The target is a fibulin C-terminal Ig-like domain-containing protein from Euteleostomi.

Target sequence: MQSWKTWKYASRARVERSDTVRCVKSCQPNDISCVLDPVHSISHTFISMPTFREFTRPEEIVFLRTMSPAHSSPHISSDIVFDILEGNVQNSFDILKRQEHGVIVGVVRQVKPLIGPLNMVLKLAMNYVTSGVVSHRNIVSVHIFVSEFWF

Starting minibinder sequence: DVFERAFERYREFNRLFLRELAGRFPDLSRAQKRIVRRALNGLVAGLFRPEHPLSREEKRAILERLLRVIREELGAPDFELPEEFERFVE

Here is the predicted structure of the unmutated complex.
Amino acid sequence: MQSWKTWKYASRARVERSDTVRCVKSCQPNDISCVLDPVHSISHTFISMPTFREFTRPEEIVFLRTMSPAHSSPHISSDIVFDILEGNVQNSFDILKRQEHGVIVGVVRQVKPLIGPLNMVLKLAMNYVTSGVVSHRNIVSVHIFVSEFWF
Amino acid sequence: DVFERAFERYREFNRLFLRELAGRFPDLSRAQKRIVRRALNGLVAGLFRPEHPLSREEKRAILERLLRVIREELGAPDFELPEEFERFVE
């Protein structure tokens, strides 16, 4: 299965609660549609969650951070806007923007209980905004297994 | 797809492991359940990464760390994983 776009695996984003498989865009010089596409990376991660039958408060599940300068977006804007693009079944999740040690962090939270077993994919976007325009977009797909167990 | 296969194996591990824990530890505290979740999402997730494959020794080291967590935090010094978990280090 081949695409005209070239995607390369990159080193994982390191966050306490997730591991990431990441592909970074690498365009041929004459591929205008590739160059103009704001999407610069696509990453996949997976997480498991329990069946929450006594759900009393939001649960933070994934933290979206910029990584080391070596492979972070070289065009870090003054703002990052987080979106949930797809897969937010019954609005069970939201994203908060938090600042930690001067770095913007997206905190994905489960805000409604889920009953397993089920699989879902939450497609997220980190939009780097400069002067009101998205200069970079990193797509993060969180593959979620909700187990039938309370833990 | 390579990632989908990896996620399938991750789910298989999760279900087997949680079934084993649920049978052995019917009354885990909220804090103990949180520790189990952190181990699954921190340690165990690394076993199944398709682009960063681990050696057999590295996989076994992760399982040994998981066992230490269970033994220490759930108070089960004799806890062992069933033999069927060997397929996850091969």

All structures and binding effects described here were predicted by computation, and none should be taken as an experimental result.

The first variant changed the binder's phenylalanine 3 to methionine and alanine 22 to phenylalanine, and predicted binding was much weaker than for the starting design, which served as the baseline. Both positions lay in the first helix. Phe3 had rested against the target's Val21, His44, Thr45, Phe46 and His143, and Ala22 against its Phe149 and Phe151. The variant could not be placed reliably on the target. A large ring may have crowded the space that alanine had filled, but the two mutations could not be judged separately.

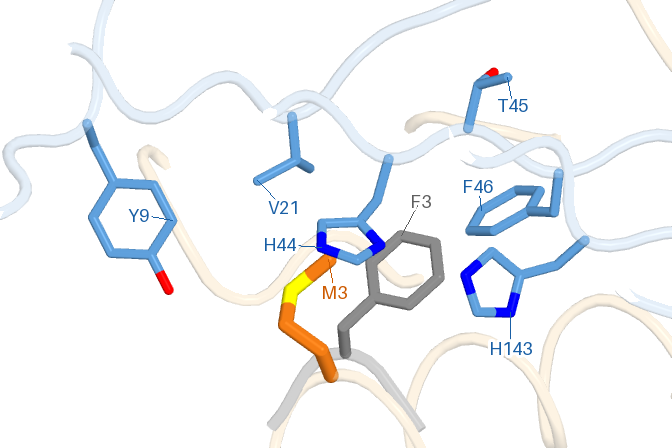
Phenylalanine 3 to methionine, with the variant overlaid on the earlier pose near target Val21, His44, Phe46 and His143, shows the old side chain in gray, the new one in orange and target residues in blue. Only one of the repeated predictions is pictured each time, with dashes for its possible hydrogen bonds; only those that persist from model to model count as bonds in the text.

Changing leucine 40 to methionine, in the binder's second helix, weakened predicted binding. Leu40 had only grazed target Ser48, and methionine made no lasting contact. Binder Arg37 gained contacts with target Phe52 and Glu59, while binder Ala22 lost target Phe149 and binder Glu51 lost target Tyr9. The effect was probably indirect, perhaps through packing within the binder.

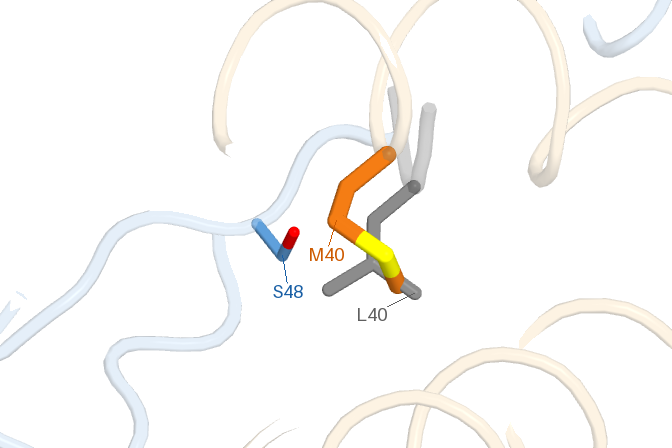
Leucine 40 to methionine is shown beside target Ser48.

With phenylalanine 7 changed to leucine, the binder was predicted to bind more weakly. The ring, in the first helix, had spanned the target's Phe46, His143, Ile144 and Phe145, whereas leucine reached only Phe46 and His143. Binder Arg15 also lost its salt bridge to target Glu148. Hydrophobicity alone seemed insufficient on a patch that broad.

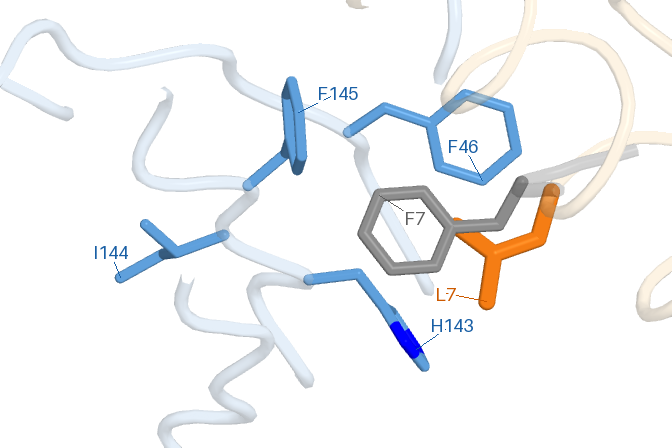
Phenylalanine 7 to leucine is shown with target Phe46, His143, Ile144 and Phe145.

Mutating arginine 11 to histidine made predicted binding much weaker. From the first helix, Arg11 had lain against target Asn119 and Phe145. Histidine kept both and added a hydrogen bond to Asn119, but binder Phe3 lost the target's Thr45, Phe46 and His143. The local contacts did little to explain so large a drop.

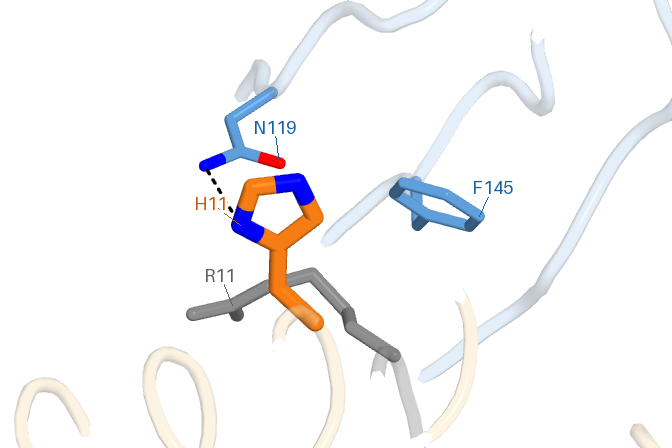
Arginine 11 to histidine is shown with target Asn119 and Phe145.

The next variant, arginine 11 to asparagine, was also predicted to bind much more weakly. Like histidine, asparagine hydrogen bonded to target Asn119 and touched target Phe145. One possible reading was that a short polar group sat poorly beside that ring, where arginine had offered a stretch of hydrocarbon. In neither variant did the added hydrogen bond translate into a predicted gain.

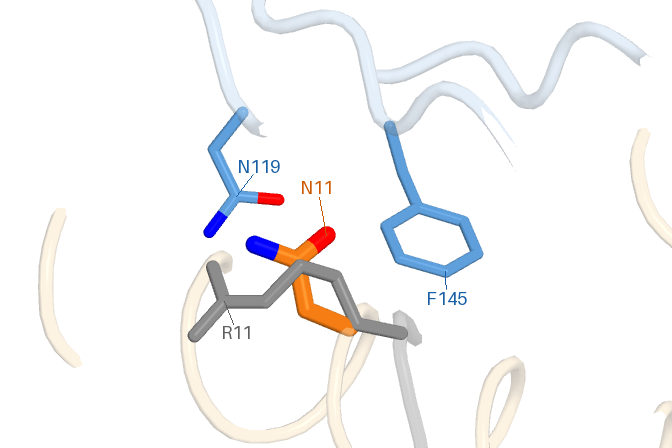
Arginine 11 to asparagine is shown with target Asn119 and Phe145.

When tyrosine 10 was changed to asparagine, predicted binding became much weaker. This first-helix tyrosine had covered the target strand at Phe46, Ile47 and Ser48 and hydrogen bonded to the Ser48 backbone. Asparagine touched only Phe46. The binder shifted, and its Phe7 came away from target Ile144 and Phe145, suggesting that the ring at position 10 had helped to seat the helix.

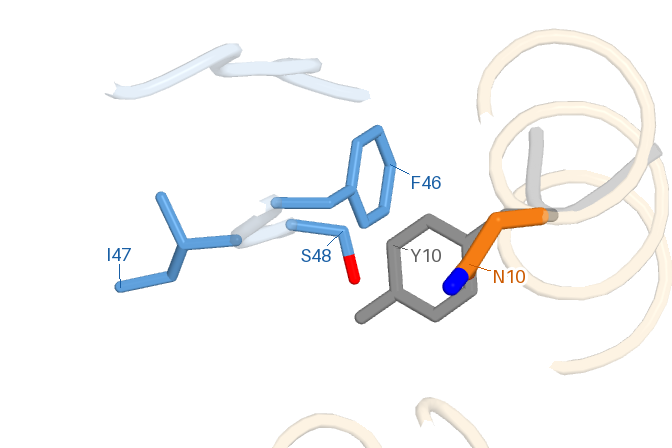
Tyrosine 10 to asparagine is shown with target Phe46, Ile47 and Ser48.

A variant combining glutamate 4 to arginine with lysine 33 to glutamate was predicted to bind much more weakly. Position 4, in the first helix, had no stable target contact in either form, and position 33, in the second, lay against target Phe151 in both. Elsewhere, the binder's Phe7, Asn14 and Ala22 lost the target's Ile144, Phe145 and Phe151, respectively. Since Phe151 ended the target chain, glutamate may have been repelled by its terminal carboxylate, though neither charge reversal was tested alone.

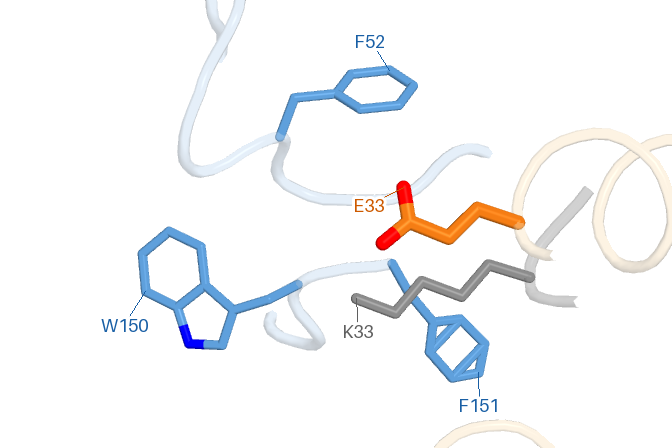
Lysine 33 to glutamate is shown with target Phe52, Trp150 and Phe151.

Changing arginine 49 to aspartate gave stronger predicted binding. Arg49, in a binder loop, had formed a salt bridge with target Asp19, whereas aspartate merely brushed target Val21. The first helix's contacts also changed: binder Ala6 met target Phe46, binder Phe7 reached target Asn119, and binder Arg11 hydrogen bonded to Asn119, while binder Phe3 kept only target His44. The lost salt bridge could hardly explain a gain, so this rearrangement may have contributed. The variant became the baseline, and Asp49 was carried forward.

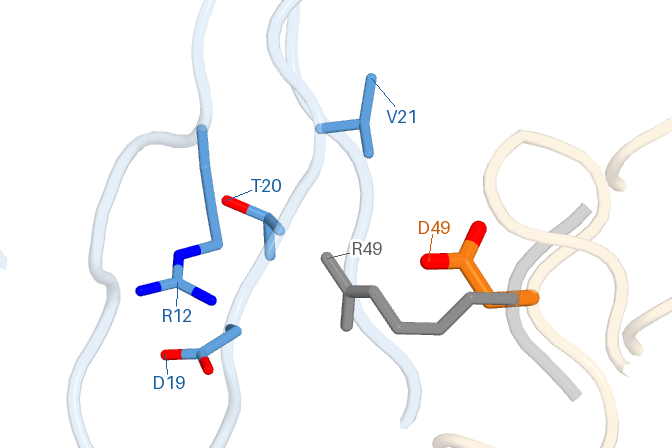
Arginine 49 to aspartate is shown with target Arg12, Asp19, Thr20 and Val21.

On that baseline, mutating phenylalanine 3 to tyrosine left predicted binding about the same. Either ring lay against target His44, and the added hydroxyl found no partner on the target. The baseline kept phenylalanine.

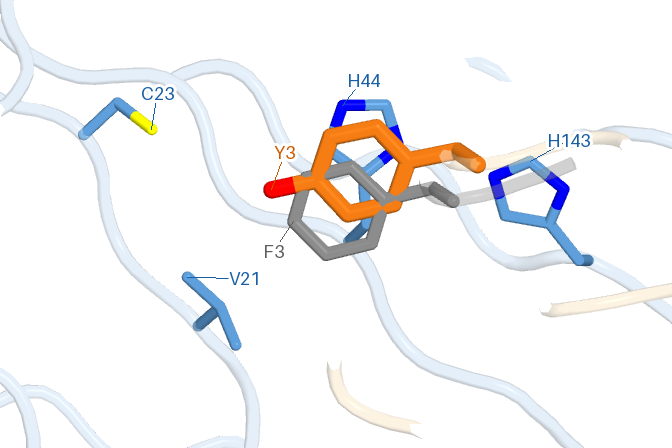
Phenylalanine 3 to tyrosine is shown with target Val21, Cys23, His44 and His143.

With arginine 37 changed to histidine, predicted binding was much weaker. Reaching from the second helix, Arg37 had packed against target Met49 and Pro50 and hydrogen bonded to target Ser48 and the backbone of target Phe151. Histidine still touched these residues but made neither hydrogen bond, and binder Leu18 lost target Phe149. Arginine's length and multiple donors probably let it link the strand to the target's tail in a way that a short ring could not.

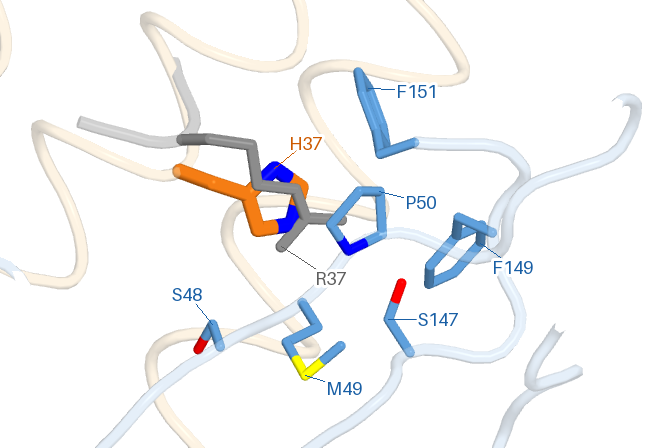
Arginine 37 to histidine is shown with target Ser48, Met49, Pro50, Ser147, Phe149 and Phe151.

The variant pairing tyrosine 10 to phenylalanine with arginine 11 to valine was predicted to bind more tightly. Phe10 still covered the target's Phe46, Ile47 and Ser48, without the hydrogen bond to the Ser48 backbone. Val11 gave up target Asn119 but stayed against target Phe145, and binder Asn41 gained packing on target Ser48. Nonpolar groups may have suited this aromatic surface better, which would fit the results with histidine and asparagine at position 11, although neither mutation could be credited alone. Both joined Asp49 in the new baseline.

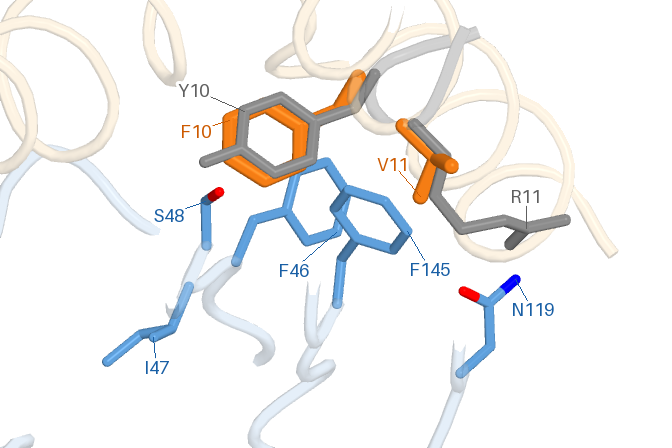
Tyrosine 10 to phenylalanine and arginine 11 to valine are shown with target Phe46, Ile47, Ser48, Asn119 and Phe145.

Changing leucine 28 to glycine made little difference to predicted binding. Leu28, in the loop between the first two helices, had leaned on target Phe151, while glycine only skimmed target Trp150 and Phe151. Binder Ala22 also lost Phe151. Other binder side chains still surrounded that ring, which may have made leucine dispensable. The mutation was not kept.

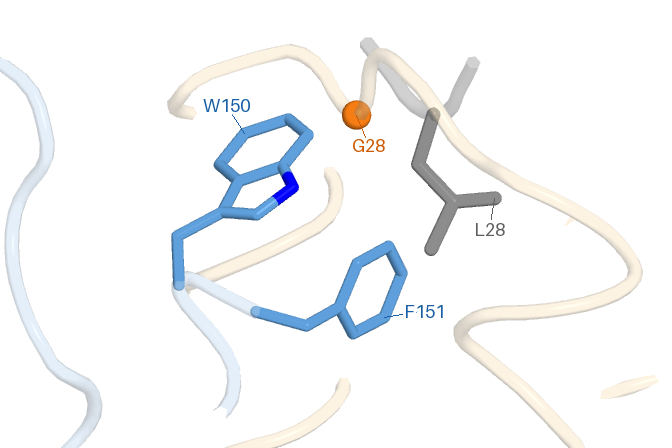
Leucine 28 to glycine is shown with target Trp150 and Phe151.

Predicted binding was essentially unchanged when glutamate 51 became alanine. Both versions of this binder loop residue touched target Val21, so the carboxylate apparently added little there. Glu51 stayed in the baseline.

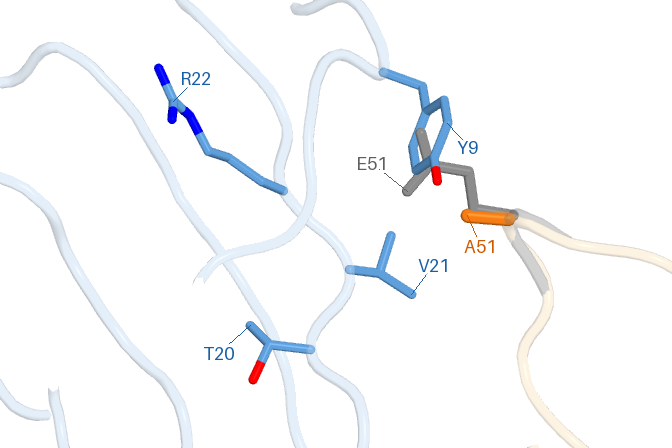
Glutamate 51 to alanine is shown with target Tyr9, Thr20, Val21 and Arg22.

The phenylalanine 10 to arginine variant was predicted to bind much more weakly. Arginine retained target Phe46 but left target Ile47 and Ser48, while binder Ala6 lost Phe46 and binder Phe7 lost target Phe145. Together with the asparagine result, this suggested that the site needed a flat, largely nonpolar ring, for which a long charged side chain was a poor substitute.

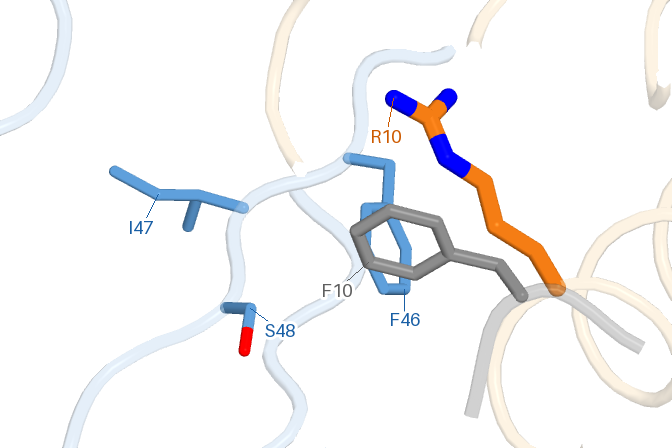
Phenylalanine 10 to arginine is shown with target Phe46, Ile47 and Ser48.

Changing phenylalanine 3 to arginine together with arginine 37 to alanine weakened predicted binding. Arg3 kept target His44 and added target Phe46. Ala37 had no stable target contact, giving up packing on Met49 and Pro50 and hydrogen bonds to Ser48, Ser147 and the Phe151 backbone. The binder moved, and its Leu18, Leu21 and Ala22 all lost target Phe151. The histidine variant made position 37 the likelier cause, without excluding a part for position 3.

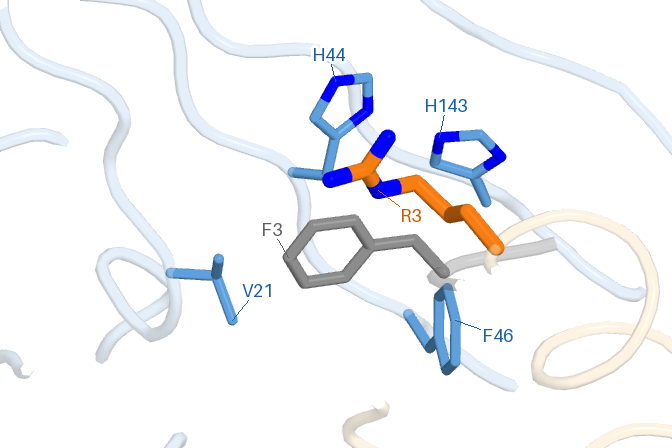
Phenylalanine 3 to arginine is shown with target Val21, His44, Phe46 and His143.

A variant with arginine 37 to lysine and asparagine 41 to leucine, both in the second helix, was predicted to bind more weakly. Lysine formed a salt bridge with target Glu59 in place of all the contacts arginine had made. Asn41 had packed on target Ile47 and Ser48 and hydrogen bonded to target Arg17 and the Ser48 backbone, whereas leucine hardly reached Ser48. Positive charge alone did not reproduce arginine's network, though either mutation could have caused the decline.

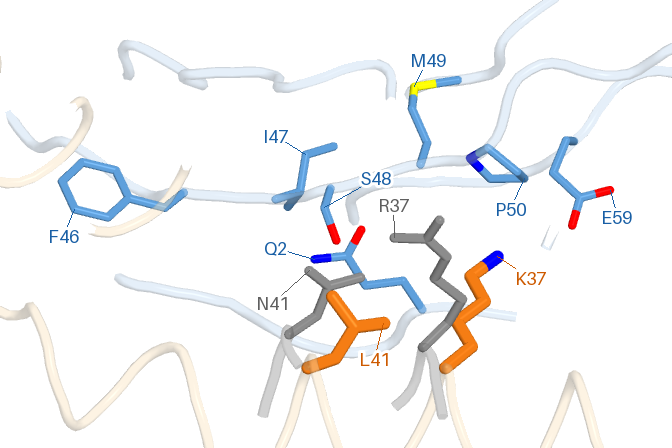
Arginine 37 to lysine and asparagine 41 to leucine are shown with target Phe46, Ile47, Ser48, Met49, Pro50 and Glu59.

Combining phenylalanine 3 to tyrosine with alanine 45 to proline left predicted binding roughly where it was. Tyr3 again lay against target His44. In the second helix, Ala45 had just brushed target Arg17, and proline instead rested on target Phe46. Proline often strains a helix, which might have offset the new contact. Neither mutation was retained.

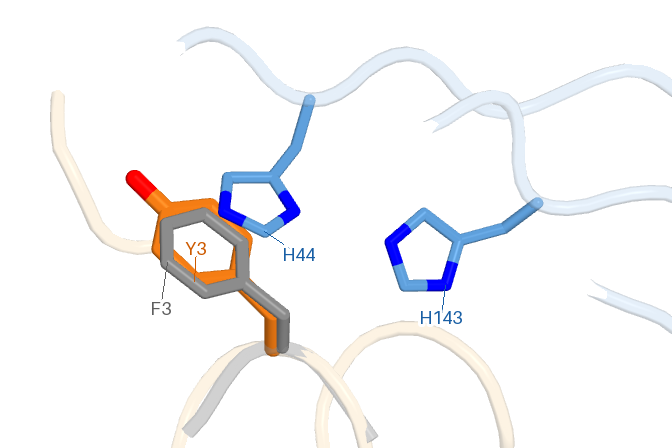
Phenylalanine 3 to tyrosine is shown with target His44 and His143, with the old binder overlaid on the new pose.

When valine 11 was changed to alanine and asparagine 41 to aspartate, predicted binding was weaker. Ala11 still touched target Phe145. Asp41 kept target Ile47 and the hydrogen bond to the Ser48 backbone, and it formed a salt bridge with target Arg17, but no longer packed on Ser48. Binder Lys33 lost target Trp150. Less nonpolar surface at position 11 or a partly buried charge at position 41 could have been responsible.

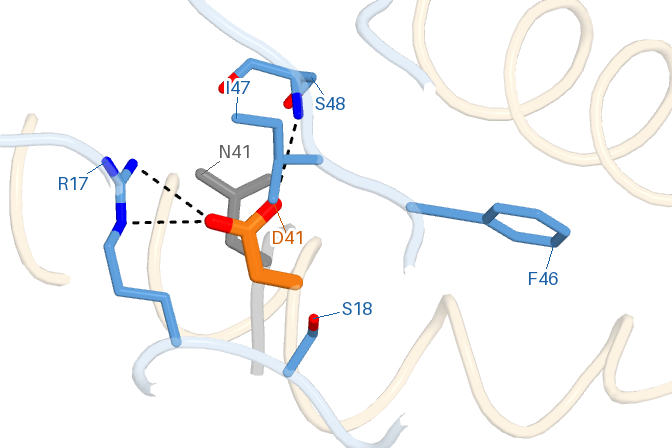
Asparagine 41 to aspartate is shown with target Arg17, Ser18, Phe46, Ile47 and Ser48.

The best design overall carried tyrosine 10 to phenylalanine, arginine 11 to valine and arginine 49 to aspartate. It was predicted to bind much more tightly than the starting design, and its interface was modelled with confidence.

Final sequence: DVFERAFERFVEFNRLFLRELAGRFPDLSRAQKRIVRRALNGLVAGLFDPEHPLSREEKRAILERLLRVIREELGAPDFELPEEFERFVE

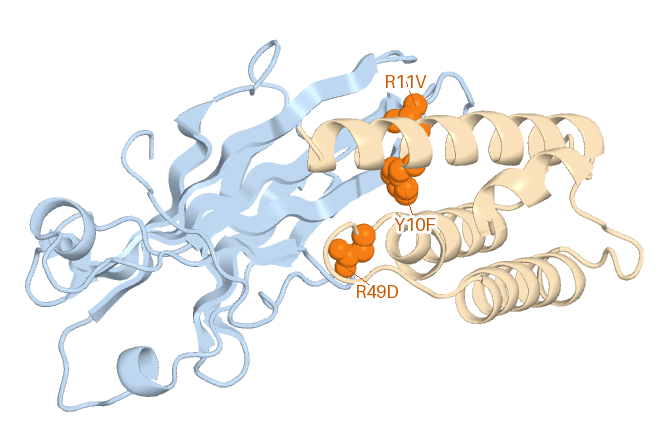
The final complex is shown with the target in pale blue, the binder in pale orange and the side chains that differ from the start as orange spheres.

Taken together, the predictions favored a binder that covered the target's strands at Phe46 to Ser48 and His143 to Phe145 with aromatic rings at positions 7 and 10. Valine suited binder position 11 when paired with Phe10. On the polar side, they favored Arg37, linking target Ser48, Ser147 and the Phe151 backbone, and retaining Asn41 beside target Ser48. The binder's Leu18, Leu21, Ala22, Lys33 and Val36 surrounded the target's aromatic tail, though their separate contributions were not established. Aspartate was preferred to arginine at binder position 49 despite lying near target Asp19, and positions 3, 28 and 51 tolerated the single substitutions tried.

The predictions argued against leucine at binder position 7, asparagine or arginine at 10, short polar side chains at 11, replacing Arg37, and methionine at 40. They also gave no reason to pursue an extra hydrogen bond or salt bridge at the expense of the aromatic packing or the Arg37 network.